Redesigning a Minibinder for a Lipocalin-like Protein

The starting design is a 70-residue minibinder of three helices that lies against the strands and loops of a lipocalin-like protein from Arcticibacter. All structures and binding outcomes described here are computed, and however plausible, none has been measured.

Target sequence: MKNISYLTLAVFLVSLSSCSEKIVGTWDIAKYQRIVPGGKNEVTVTNIGTMKFKSNKTGEKEVKYSILNNKVESLTSFKWNLFDNYVTIHGADDEFNKTWIQVENSRKLQILKSTDGSDGVQVLELRK

Starting design: QEEKEEFKKMLEEEEKEIKELFKKNPGYSEEEFESIMQFIKFVSASNSSTSFRLIIRIKTIVKKELAKQQ

Predicted starting complex, target first:
């Protein structure tokens, strides 16, 4: 009985941890797109760095790109929140500093769409 | 703020200068040029001091590397 009780508690605690936010971890920024109806001024970049979402609701974005065999790098700290399927990023000094809708939310793929609409629709694809 | 509009103008001018550098040095592929211009558009979208710093870094790289071809 005593050992069964501890096992039940352990399974319960593990289950709570397993149900936590899948976005936590380090993700490759596989694609960023800005999609504008009519096709004008669209942007598509791929494999431009990483985003790390920490369980303490902070994060780091490292932009890394090679131009003519030279590195371009930028490291930005941010804070984030997740409510339902909305990811809010703030404290960053860039276009990621907004609320995003999780169109895809799995352990190996996150697809985020912008909600502000000011510059077309932005789509962010994060992969592990 | 009014400084963000000034950064936007400065970023647009730097982007134009980078385009001119590539026009003068046609040894790079169209695909490579477009990839770089897409990354510049990505970086400049924030209209921030970070955007400006990265664009200046990119321009420095482009100037240096294209000068090697001449």

On the binder's helix 2, F39 and F42 cover a largely hydrophobic patch of the target formed by Y32, V45, I48, V63, Y65, I67, V72 and F96. Helix 3 runs along the target's I67, L68, N70, K71 and S74. Each mutant is made from, and compared with, the best design so far, called the working design.

1. F22L+I36Y+Q38H. F22 in helix 1 grazes the target's L68. In helix 2, I36 rests on the target's I67 and L68, and Q38 hydrogen-bonds to the backbone of its T44. The mutant is expected to hurt binding greatly. It cannot be placed reliably on the target, so the cause is unclear.

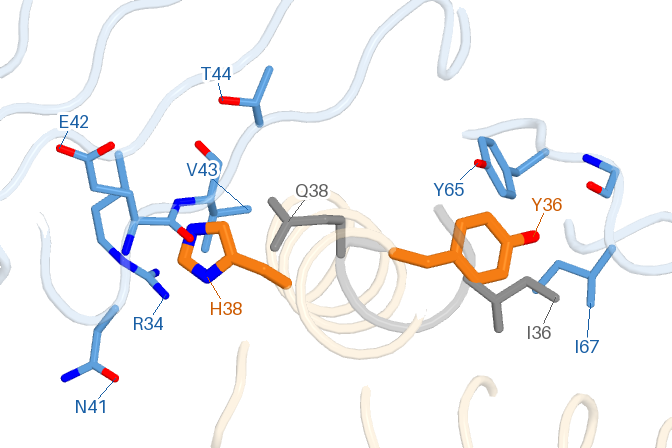
Q38H and I36Y overlaid on the starting pose near the target's T44, Y65 and I67, with old side chains gray, new ones orange and target residues blue. Dashes in these pictures mark polar contacts in a single prediction; a bond that most other predictions lack is treated as absent in the text.

2. F22E+Y28F+F39L. F22 and the loop residue Y28 lie by the target's L68, while F39 spans its I48, V63, Y65, I67 and V72. These substitutions are expected to hurt badly, and no dependable pose emerges. Leucine may be too small to cover the patch as the ring does.

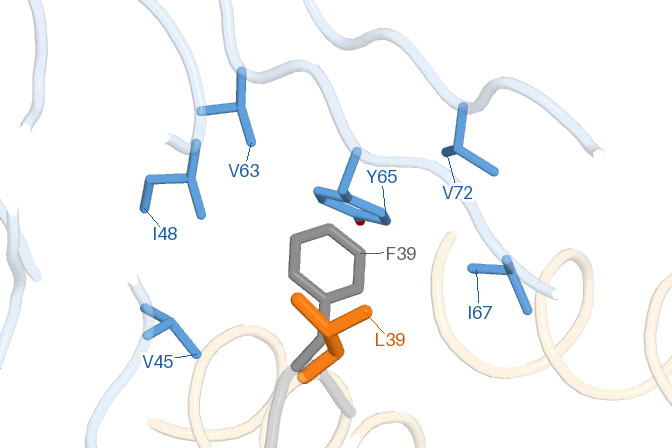
F39L beside the target's I48, V63, Y65 and I67.

3. A45T+T50Y+E65R. A45 in helix 2 touches the target's E95. In helix 3, T50 brushes the target's S74, and E65 meets its L68 and hydrogen-bonds to its N70. This set is expected to hurt considerably. Y50 gains a hydrogen bond to S74, but T45 makes only faint contacts, and R65 trades the N70 bond for one to the L68 backbone, perhaps a poor exchange.

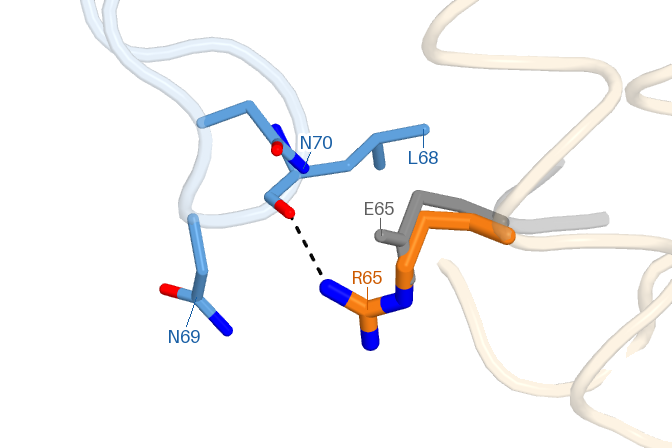
E65R with the target's L68, N69 and N70.

4. A45N+S46Y+E65I. A45 touches the target's E95, the loop residue S46 meets its D94 and bonds to the E95 backbone, and E65 bonds to its N70. The combination is expected to hurt severely. N45, Y46 and I65 still touch the target, but both hydrogen bonds vanish and F39 leaves the target's I67. Isoleucine has no polar group to offer N70, which may contribute.

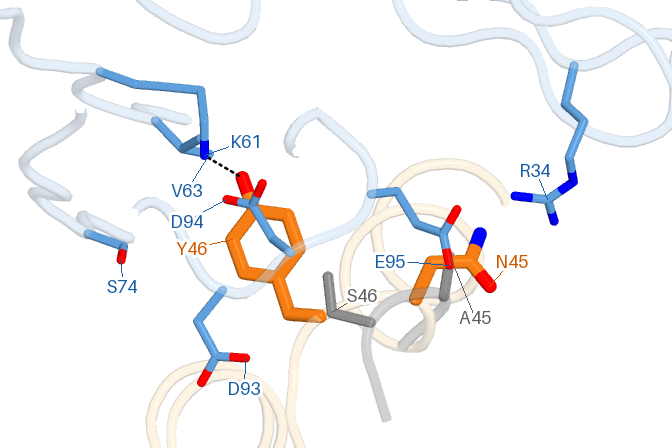
S46Y and A45N near the target's R34, D94 and E95.

5. I36T+A45E+S46G. I36 rests on the target's I67 and L68, while A45 and S46 lie by its E95 and D94. This mutant is expected to help, and it becomes the working design. E45 forms a salt bridge with the target's R34 and a hydrogen bond to its Y32. T36 keeps only I67, and G46 gives up the backbone bond. A carboxylate reaching both an arginine and a tyrosine hydroxyl is the likeliest source of the gain, though it is not tested alone.

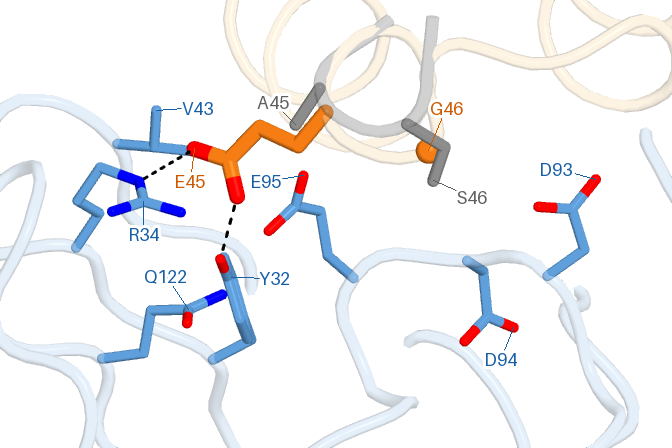
A45E and S46G with the target's Y32, R34, D94 and E95.

6. F39L+E45K+I61H. F39 covers the hydrophobic patch, E45 pairs with the target's R34, and I61 in helix 3 lies against its I67 and N70. Together the changes are expected to hurt greatly, and the binder's placement becomes uncertain. Lysine would bring a positive charge toward R34, and leucine again removes the ring.

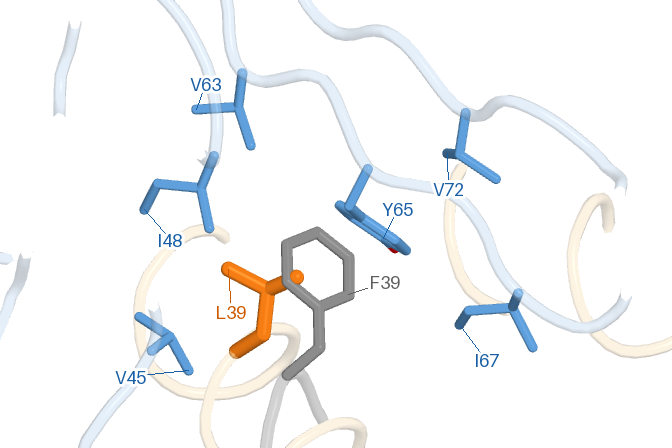
F39L facing the target's V45, I48, Y65 and I67.

7. Q38D+I58S+V62P. Q38 bonds to the target's T44 backbone, and I58 and V62 in helix 3 skim its I67. The result is expected to hurt badly. With no trustworthy pose, the reasons are conjecture: aspartate has less reach than glutamine, and proline tends to break a helix.

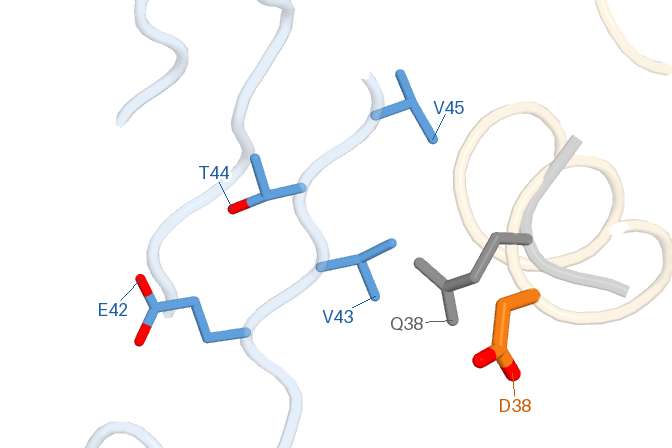
Q38D beside the target's V43, T44 and V45.

8. S48F+I61A+E65Y. The loop residue S48 grazes the target's D93, I61 meets its I67 and N70, and E65 bonds to N70. These changes are expected to hurt substantially. F48 finds no lasting partner, A61 loses I67, and Y65 on the binder touches only L68. F39 also withdraws from the target's I67 and V72, so thinner hydrophobic packing may compound the lost bond.

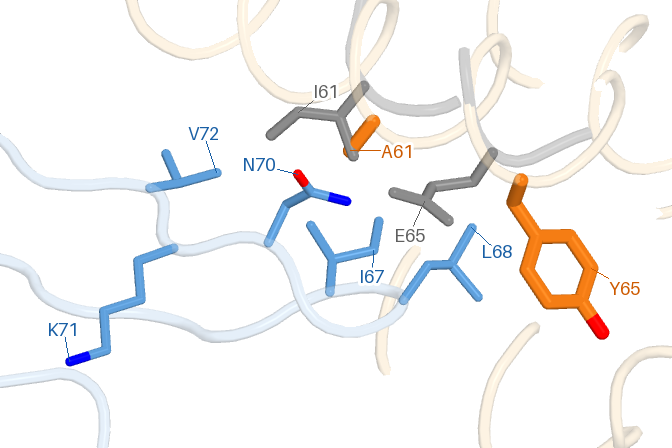
I61A and E65Y near the target's I67, L68 and N70.

9. Q38N+F39I+V62F. Q38 bonds to the target's T44, F39 fills the patch, and V62 lightly meets its I67 and L68. This mutant is expected to hurt a great deal. N38 preserves the bond and F62 settles against L68, but I39 retains only the target's Y65 and I67. The hydrogen bonds from S35 to the target's Y65 and from R57 to its K71 backbone also disappear. The shorter, branched isoleucine probably underfills the patch.

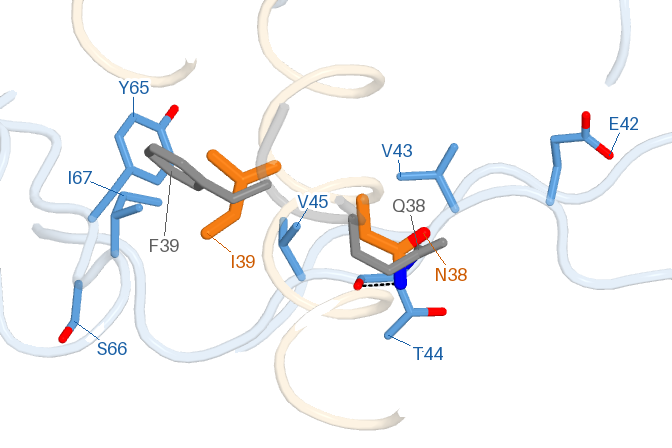
F39I and Q38N with the target's T44, Y65 and I67.

10. F39M+F42Y+E65F. F39 lies on the patch, F42 against the target's Y32, V45, I48 and F96, and E65 by its L68 and N70. The trio is expected to hurt. Y42 keeps its neighbors and adds a hydrogen bond to the target's E95. However, M39 exchanges the target's V63 and V72 for V45, F65 cannot bond to N70, and the S35 and R57 bonds are lost. These losses seem to outweigh the added bond.

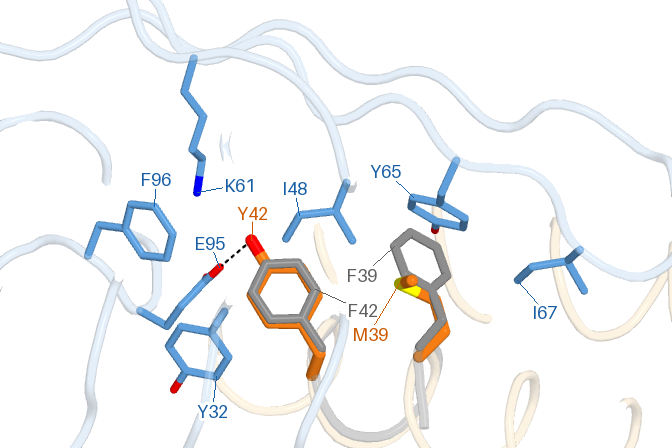
F42Y and F39M among the target's Y32, I48, Y65, E95 and F96.

11. T36F+L54H+E65Y. T36 touches the target's I67, L54 in helix 3 touches its S74, and E65 bonds to its N70. The set is expected to hurt severely, and no reliable complex is predicted. An aromatic ring at 36, also present in mutant 1, may crowd the interface.

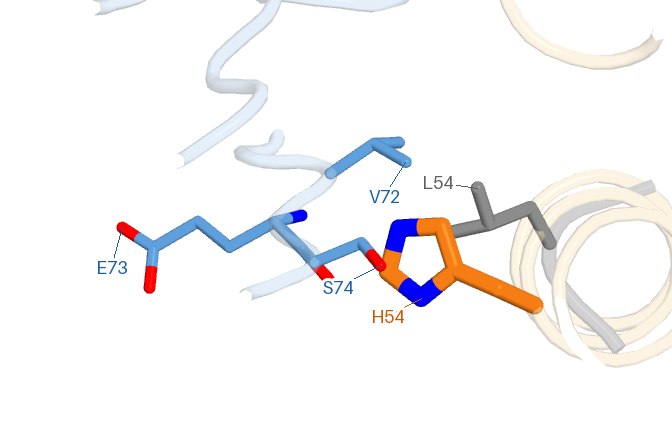
L54H overlaid on the working design's pose beside the target's V72, E73 and S74.

12. E32P+K41A+E65D. In helix 2, E32 meets the target's L68 and K41 its V43, while E65 in helix 3 bonds to its N70. These substitutions are expected to hurt greatly, and the pose is unresolved. Proline may disturb helix 2, and aspartate, despite keeping the charge, may fall short of N70.

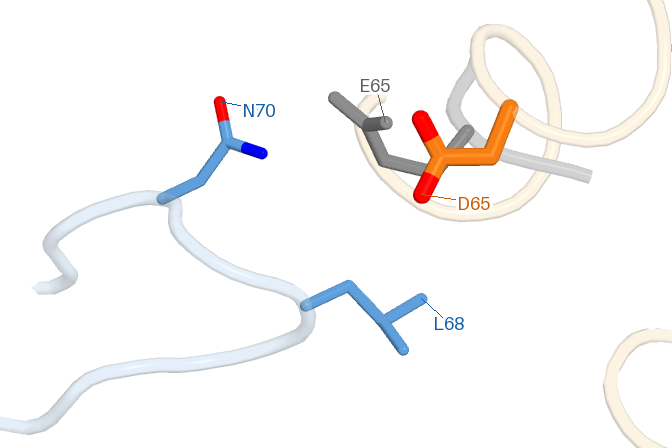
E65D overlaid on the working design's pose near the target's L68 and N70.

13. I58F+I61L+E65F. These helix 3 positions line the target's stretch from I67 to V72, with I61 against I67 and E65 bonded to N70. Changing them is expected to hurt badly. No convincing pose remains to explain why, although phenylalanine at 65 necessarily gives up the side-chain bond.

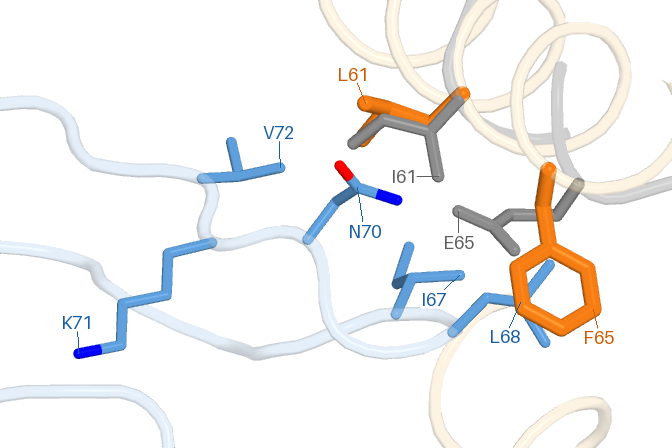
I61L and E65F along the target's I67, L68 and N70.

14. F42L+E45L+I58L. F42 sits among the target's Y32, V45, I48 and F96, E45 engages its Y32 and R34, and I58 skims its I67 and V72. This mutant is expected to hurt considerably, and its position on the target is uncertain. Leucine offers neither a broad ring nor a charge, so adjacent anchors are probably weakened together.

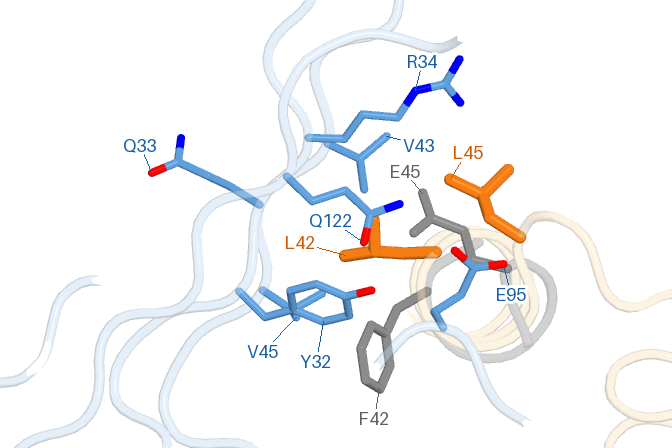
F42L and E45L near the target's Y32, R34 and V45.

15. F22I+E32M+E65S. In the working design all three residues rest against the target's L68, and E65 also bonds to its N70. The changes are expected to hurt. I22 loses contact, M32 and S65 only brush L68, and the N70 bond is gone. Y28 and I61 now meet L68, apparently without making up the loss.

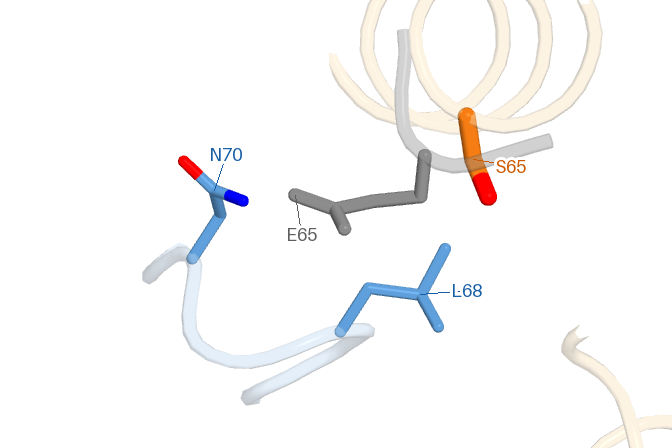
E65S beside the target's L68 and N70.

16. Y28F+N47P+F52Y. Y28 and N47 lie in loops and F52 in helix 3, and none has a lasting target contact in the working design. This set is expected to help, and all three substitutions are carried forward. F28 rests on the target's L68, a suitable partner for a nonpolar ring. P47 and Y52 make no persistent contact, though proline might stiffen its loop. The credit cannot be divided, and Y28F also appears in mutant 2, which fares poorly.

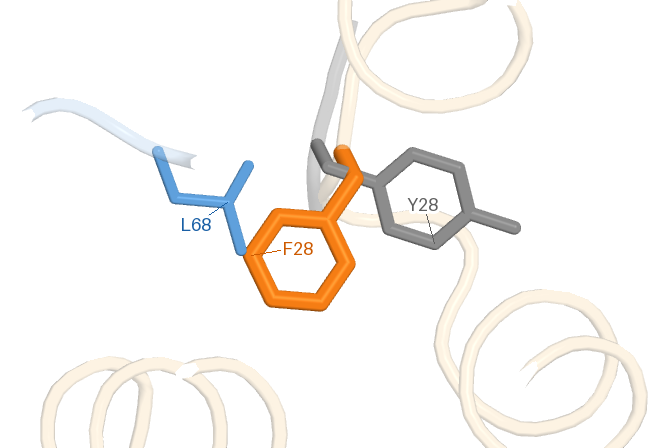
Y28F next to the target's L68.

17. K4R+S35E+F39M. K4 in helix 1 has no regular target partner, S35 in helix 2 bonds to the target's Y65, and F39 covers its I48, V63, Y65 and I67. The mutant is expected to hurt greatly. R4 and E35 hold no contact, M39 gains the target's V45 but loses I48 and V63, and T36 leaves I67. Losing both the ring and the serine's bond probably loosens helix 2.

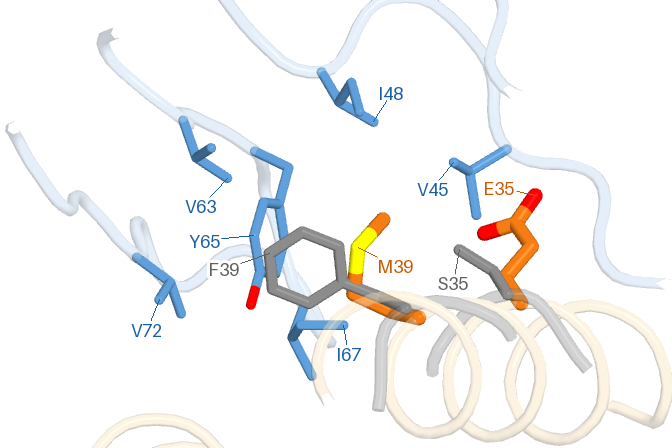
F39M and S35E near the target's I48, V63, Y65 and I67.

The best design overall is mutant 16, which carries Y28F+I36T+A45E+S46G+N47P+F52Y. It is expected to bind far better than the start, and its interface is predicted with confidence.

Final design: QEEKEEFKKMLEEEEKEIKELFKKNPGFSEEEFESTMQFIKFVSEGPSSTSYRLIIRIKTIVKKELAKQQ

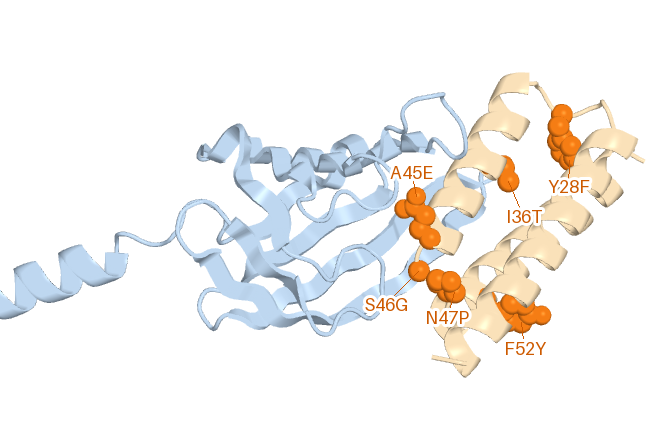
The final complex, with the target pale blue, the binder pale orange and side chains that differ from the start as orange spheres.

For this target, the predictions favor phenylalanines at binder positions 39 and 42 over the hydrophobic patch, and glutamate at 45 to meet the target's R34 and Y32. They favor surrounding the target's I67 and L68 with F22, F28, E32, a compact T36, I58 and I61. The modelled hydrogen bonds run from binder S35, Q38, R57 and E65 to the target's Y65, T44 backbone, K71 backbone and N70, respectively.

Every mutant that replaces F39 or E65 is expected to hurt. The predictions also argue against prolines within the contacting helices, aromatic rings at 36, and a positive or nonpolar side chain in place of E45. Since substitutions always come in threes, each of these preferences remains an inference.